# Tuning a minibinder against a fungal SRPBCC protein

Our target was an SRPBCC family protein from Leotiomycetes: MTANTQIEIEASPEEVKNVFFDFPNWREIKNDMIKTVARLPGHAEGPIQKGEKLAVNFRGVNSQVTVLENSPSEFKWRGDTLYVMSGEHSFRFEPSKTTPGGTTFYNSEEPFRLSILVMKLLPATTMFNQFCKDFKARVESVKQEGTKF

Our starting binder had 63 residues: GRERLKRAVRDGIATAPSLDDAERSILRILDDATRRNGPFSPDLPDAILYAMDAGGRDYRARQ

In silico complex, binder last:
Amino acid sequence: MTANTQIEIEASPEEVKNVFFDFPNWREIKNDMIKTVARLPGHAEGPIQKGEKLAVNFRGVNSQVTVLENSPSEFKWRGDTLYVMSGEHSFRFEPSKTTPGGTTFYNSEEPFRLSILVMKLLPATTMFNQFCKDFKARVESVKQEGTKF
Amino acid sequence: GRERLKRAVRDGIATAPSLDDAERSILRILDDATRRNGPFSPDLPDAILYAMDAGGRDYRARQ
């Protein structure tokens, strides 16, 4: 079972990614599914590398994930602990074919082990769509504030 | 009821000899609960989530 959602964002992929990777301000997305994301103390300087562990709060549960991919168009991580969200989570940032100058943002998960059970119990598609909506709102708000100055 | 289910989920993970055994135990517990009690209450999935987290912490503490 997989969850696959997407949304159109009225900002370039670069603008979208600048907000996405601004982890210290992740809480401003105000999303109930992914509440915080943080690099661990002592992380290497520079861009997040494949294999780096991140602290993620999912629905109030603190967990760690391991980065699987950080390419221009995709950021992917894996949780593989007994904490509830085991699986591969992918965020993609594609130039939009339907929104001029915009981004098609994809939010998807391939669950395994206990996460399969959790996704049967939770309204997974609804939660993933809500993240897309909250993230879109945050990105477009940041862009609007930047253009006011 | 709810508290018995939460305890069973937590203990099913916490006392499991392996991750595979924990998964099988939770599947059995949840399957039994749905057969006996019917539809979920709106907050049951979060209660199960938190019980799994608590059980996972207990499992790791004894490793």

The target's site was largely hydrophobic: Leu114, Leu117, Val118, Leu121 and Leu122 on a helical stretch, Val61, Val84 and Met85 on strands, and Leu82 and Tyr83 in a loop. Its Arg59 and Arg113 added positive charge. The binder faced this surface mainly with helices 2 and 3.

All structures and effects were computed rather than measured. Each mutant was made from, and compared with, the best design so far, called the reference.

## 1. Y59D

In the presence of Y59D, predicted binding appeared diminished. Tyr59, on binder helix 3, had rested against target Leu82. The mutant could not be placed reliably, but a short, charged aspartate was probably a poor partner for leucine.

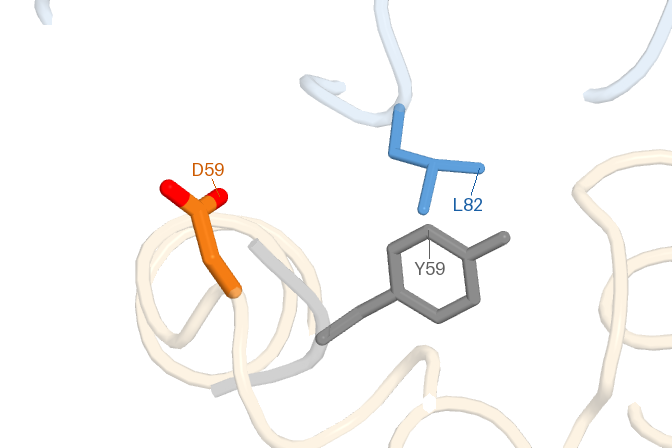
Y59D overlaid on the reference pose, with the old side chain gray, the new one orange and target Leu82 blue. Throughout, dashed lines are the polar contacts of just the one model drawn; only those that persist from model to model count as bonds in the text.

## 2. L19I and L49S

Following L19I and L49S, the binder was predicted to bind more weakly. Binder Leu19, on helix 2, had touched target Leu82, while Leu49, on helix 3, had met target Arg59, Val61, Val84 and Val118. No dependable structure emerged. Small, polar serine may have left that patch uncovered, though neither mutation was tested alone.

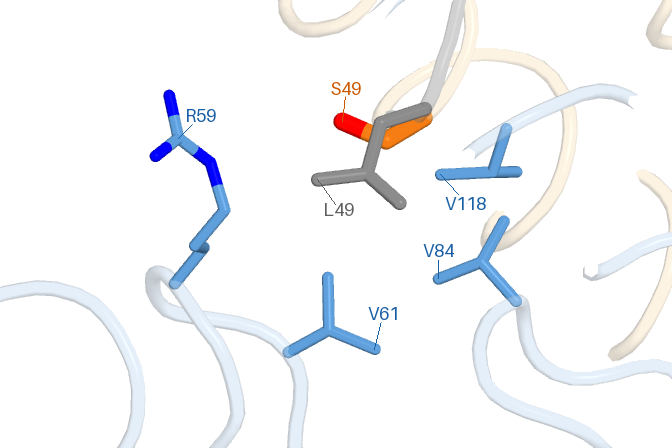
L49S overlaid on the reference pose, beside target Arg59, Val61, Val84 and Val118.

## 3. P45M and D53V

The model suggested that P45M with D53V left affinity about where it was, so the reference stayed. On binder helix 3, Met45 kept proline's contact with target Leu121 and added Leu122. Binder Val53 kept target Val61 and exchanged Tyr83 for Leu82. Packing lost at binder Leu19, Ile48 and Leu49 perhaps offset any gain.

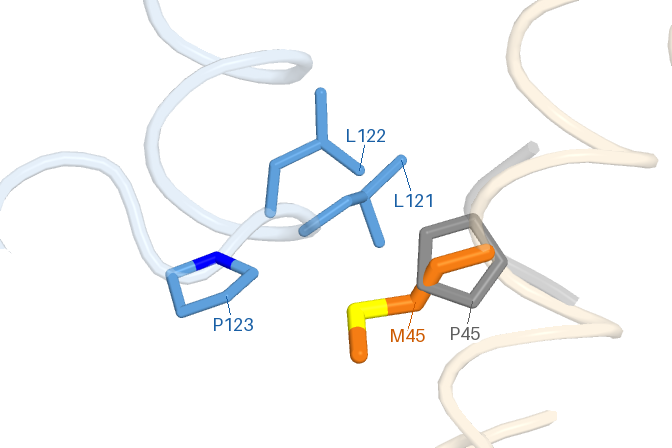
P45M beside target Leu121, Leu122 and Pro123.

## 4. P45Q

P45Q, compared with the reference, produced tighter predicted binding and was carried forward. Where proline had leaned on target Leu121, glutamine hydrogen-bonded to that residue's backbone and lay against Leu122. Its longer reach and amide plausibly helped, as may new contacts from binder Ile13 to target Leu114 and binder Leu49 to target Phe58.

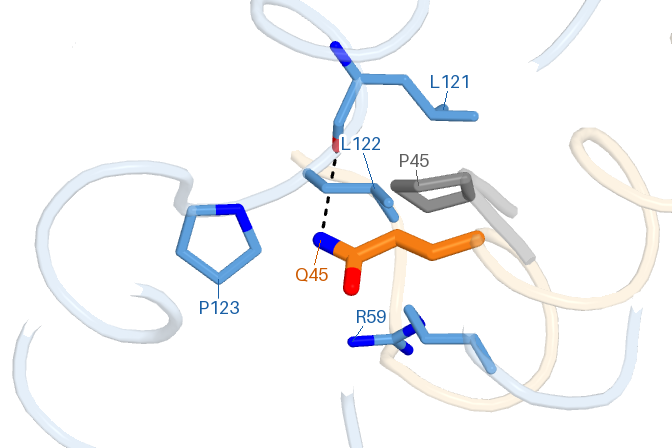
P45Q beside target Arg59, Leu121, Leu122 and Pro123.

## 5. A22R and L49P

With A22R and L49P present, modelled binding appeared greatly diminished. Ala22, on binder helix 2, had only grazed target Leu114, whereas binder Leu49 had sat among target Phe58, Arg59, Val61, Val84 and Val118. The mutant's placement was uncertain. Proline probably disrupted both that packing and helix 3, although arginine may have contributed.

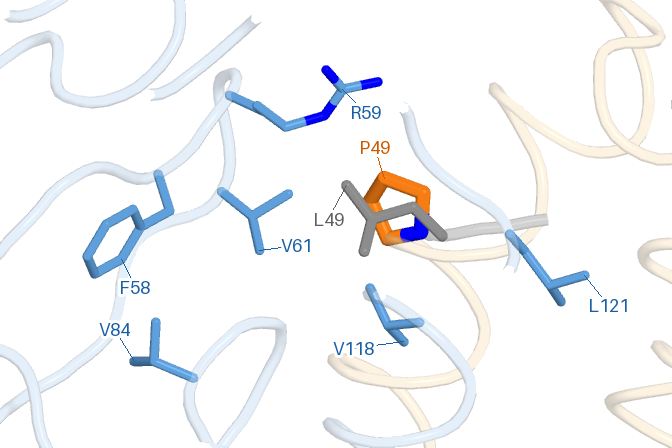
L49P with target Phe58, Arg59, Val61, Val84 and Val118.

## 6. L27K and D53V

Following L27K and D53V, the binder was expected to bind more strongly, and both mutations joined the reference. On binder helix 2, Lys27 settled against target Leu117, which leucine had only brushed. Binder Val53 kept aspartate's contact with target Val61, perhaps helping by removing charge from hydrophobic surroundings.

Binder Ile26 and Met52 also gained target Leu114, and binder Leu19 reached target Arg113. The hydrogen bond from binder Gln45 disappeared, so it was apparently dispensable.

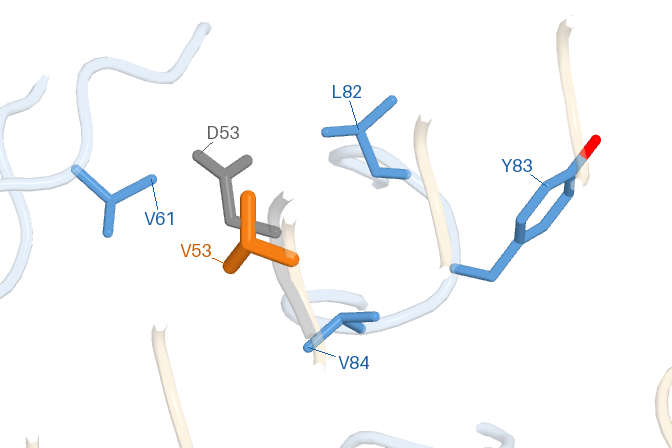
D53V beside target Val61, Leu82, Tyr83 and Val84.

## 7. I26V and Y50R

The model suggested that I26V with Y50R left affinity lower than before. The shorter Val26, on binder helix 2, held target Leu117 but lost Leu114. Arg50, on binder helix 3, preserved tyrosine's hydrogen bond to the target's Arg59 backbone but lost Val61. Binder Glu23 also gave up its salt bridge to target Arg113. Reduced packing, or positive charge near target Arg59, could have been responsible.

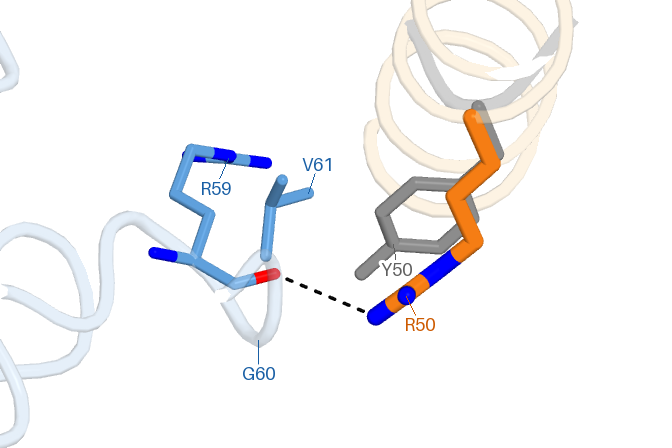
Y50R beside target Arg59, Gly60 and Val61.

## 8. D20W and M52H

Compared with the reference, D20W with M52H produced much looser predicted binding. On binder helix 2, Trp20 replaced a salt bridge to target Arg113 with simple packing. On helix 3, His52 retained target Val84 and Val118 but lost Leu114, as did binder Glu23 and Ile26. A polar ring may have suited this patch less than flexible methionine, but the two effects were not separated.

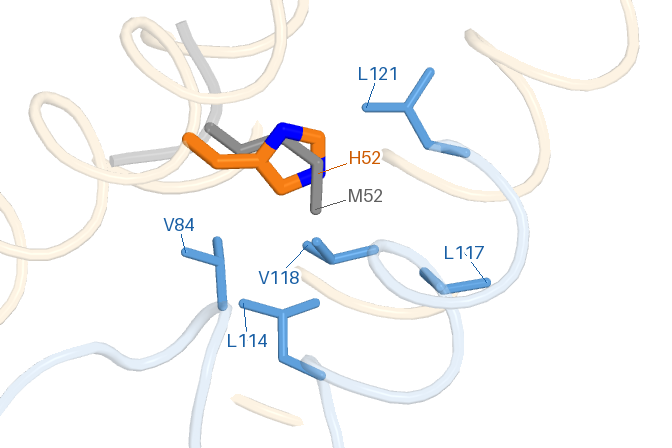
M52H among target Val84, Leu114, Leu117, Val118 and Leu121.

## 9. I48Q

In the presence of I48Q, computed binding appeared sharply diminished. Ile48, on binder helix 3, had pressed against target Leu121. The mutant gave no trustworthy arrangement, but the result suggested that a polar amide could not replace this hydrophobic contact.

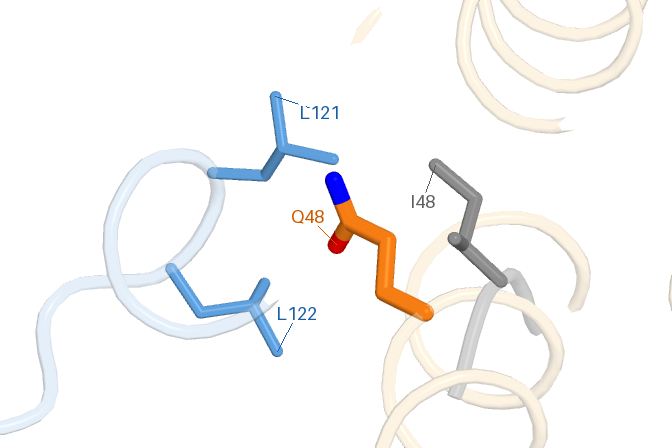
I48Q beside target Leu121 and Leu122.

## 10. K27Y

Following K27Y, the binder was predicted to hold the target more weakly. Tyrosine touched target Leu117 as lysine had, but binder Ile26 and Met52 both lost target Leu114. The bulky ring may have shifted the neighbouring packing.

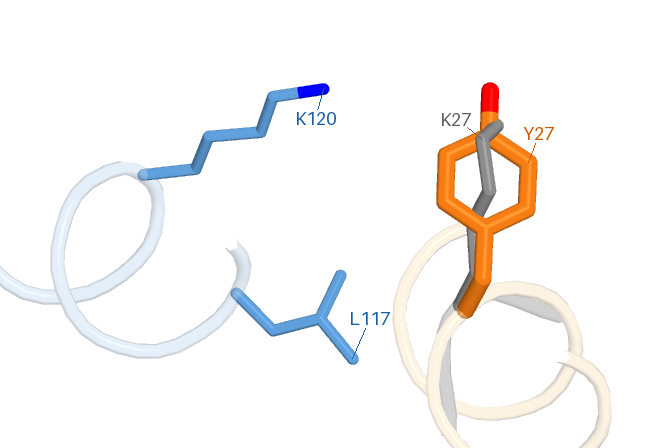
K27Y beside target Leu117 and Lys120.

## 11. L19P

The model suggested that L19P left affinity far lower than before. Binder Leu19 had bridged target Tyr83 and Arg113, whereas proline met Val84 instead. Binder Met52 lost target Val84, and binder Arg57 and Arg60 lost target Leu82, hinting that proline on helix 2 had altered how the whole binder sat.

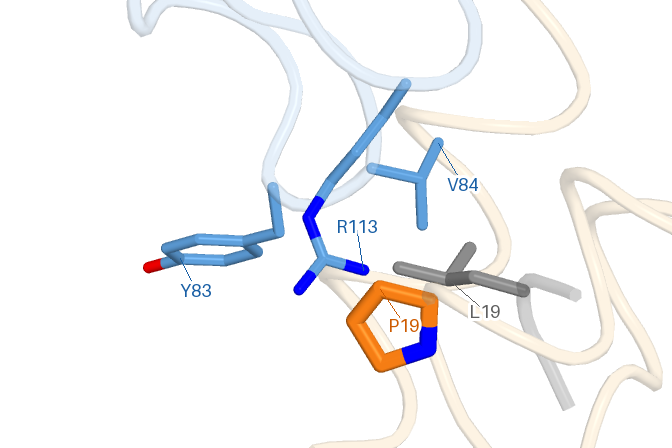
L19P with target Tyr83, Val84 and Arg113.

## 12. L19K, K27Y and V53L

Against the reference, L19K, K27Y and V53L together produced much looser predicted binding. Binder Leu19 had contacted target Tyr83 and Arg113, while binder Lys27 and Val53 had met target Leu117 and Val61, respectively. The new contacts could not be assigned with confidence. K27Y had already been unfavourable alone, and lysine near target Arg113 may have added repulsion. The share due to V53L could not be read from this mutant.

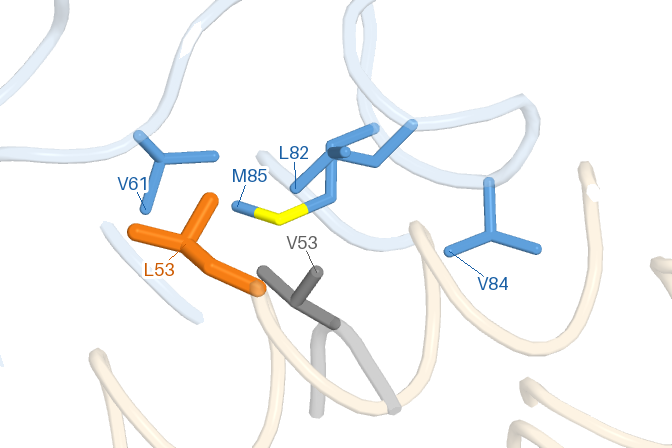
V53L with target Val61, Leu82, Val84 and Met85.

## 13. E23I, I26V and R60K

In the presence of E23I, I26V and R60K, predicted binding appeared greatly enhanced, and all three were carried forward. On binder helix 2, Ile23 kept glutamate's packing against target Arg113 and Leu114 and added Leu117, while binder Val26 retained only Leu117. On helix 3, binder Lys60 held target Tyr83 but released Leu82.

The salt bridges from binder positions 20 and 23 to target Arg113 both vanished. Hydrophobic coverage by isoleucine plausibly outweighed them, although no mutant isolated it.

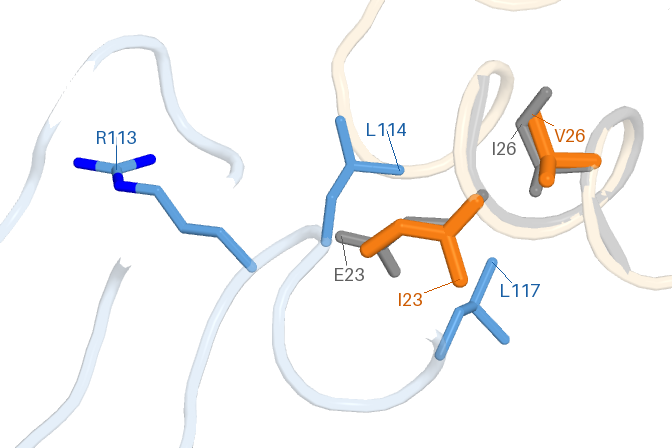
E23I and I26V beside target Arg113, Leu114 and Leu117.

## 14. G56P

Following G56P, the binder was expected to bind far more weakly. Gly56, on binder helix 3, had lain just within reach of target Leu82, Tyr83 and Val84. No convincing complex was obtained, but proline probably distorted the helix or crowded this close approach.

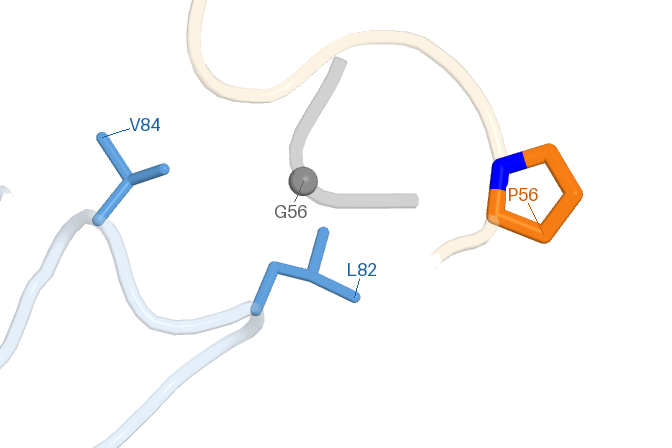
G56P overlaid on the reference pose, beside target Leu82 and Val84.

## 15. V53L

The model suggested that V53L alone left affinity higher than before, and this mutant became the reference. Valine had touched target Val61 and Val84, and leucine extended to Leu82 and Met85 as well, although binder Leu49 lost target Arg59. The longer side chain seemed to fill the space better, which pointed to the accompanying mutations as the trouble in mutant 12.

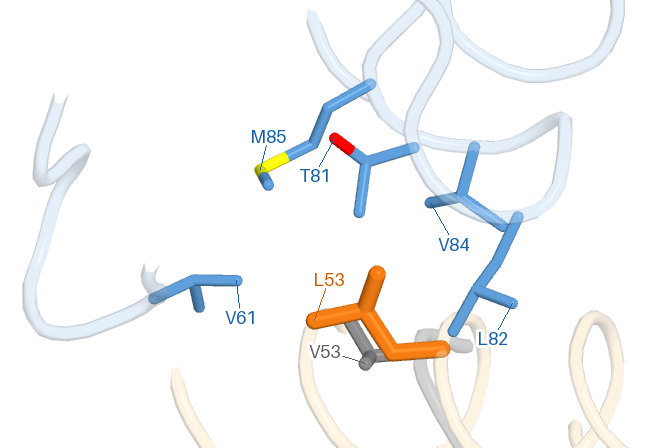
V53L among target Val61, Thr81, Leu82, Val84 and Met85.

## 16. Q45K, L53V and G56A

Q45K, L53V and G56A, compared with the reference, produced much looser modelled binding. Binder Lys45 kept target Leu121 and Leu122 and added hydrogen bonds to their backbones. However, binder Val53 lost target Met85 and only skimmed Val61, Leu82 and Val84. Binder Ala56, like glycine, made only glancing contact. Shortening position 53 probably cost packing, and alanine may have hindered close approach, but the contacts did not fully explain so large a drop.

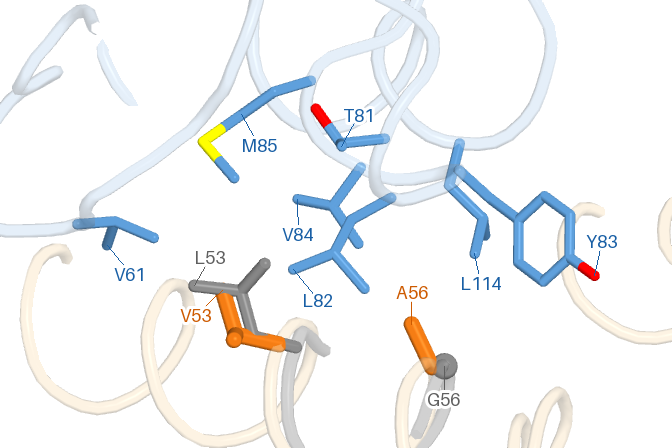
L53V and G56A with target Val61, Leu82, Tyr83, Val84 and Met85.

## What the predictions favoured

The best design was mutant 15, which carried E23I, I26V, L27K, P45Q, D53L and R60K. Its interface was confidently modelled, and its predicted binding was far stronger than at the start.

Its sequence was: GRERLKRAVRDGIATAPSLDDAIRSVKRILDDATRRNGPFSPDLQDAILYAMLAGGRDYKARQ

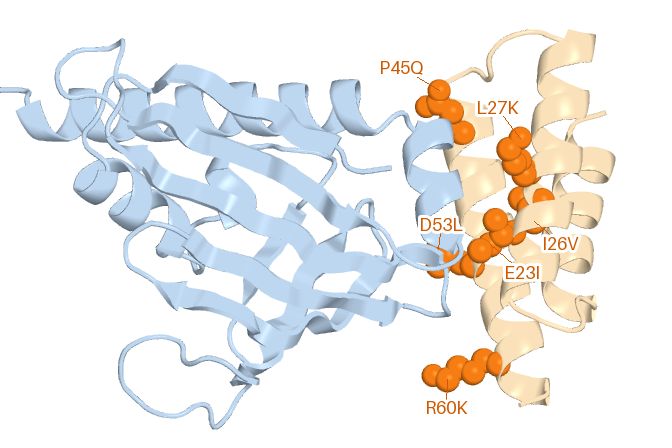
The final complex, with the target pale blue, the binder pale orange and side chains that differ from the start as orange spheres.

The predictions favoured broad hydrophobic coverage. On binder helix 3, Ile48, Leu49, Met52 and Leu53 covered the target from Leu121 across to Val61 and Met85, with the cleanest evidence at positions 48 and 53. On helix 2, Leu19, Ile23, Val26 and Lys27 together covered target Tyr83, Arg113, Leu114 and Leu117. Around that core, glutamine was preferred to proline at binder position 45, while binder Asp46 kept a salt bridge to target Arg59 and binder Tyr50 a hydrogen bond to its backbone.

The predictions argued against proline at binder positions 19 and 56, glutamine at 48, aspartate at 59 and tyrosine at 27. Combined mutants also cast doubt on serine or proline at 49 and histidine at 52. Overall, this target favoured intact helices with well-fitted nonpolar side chains over additional salt bridges or hydrogen bonds.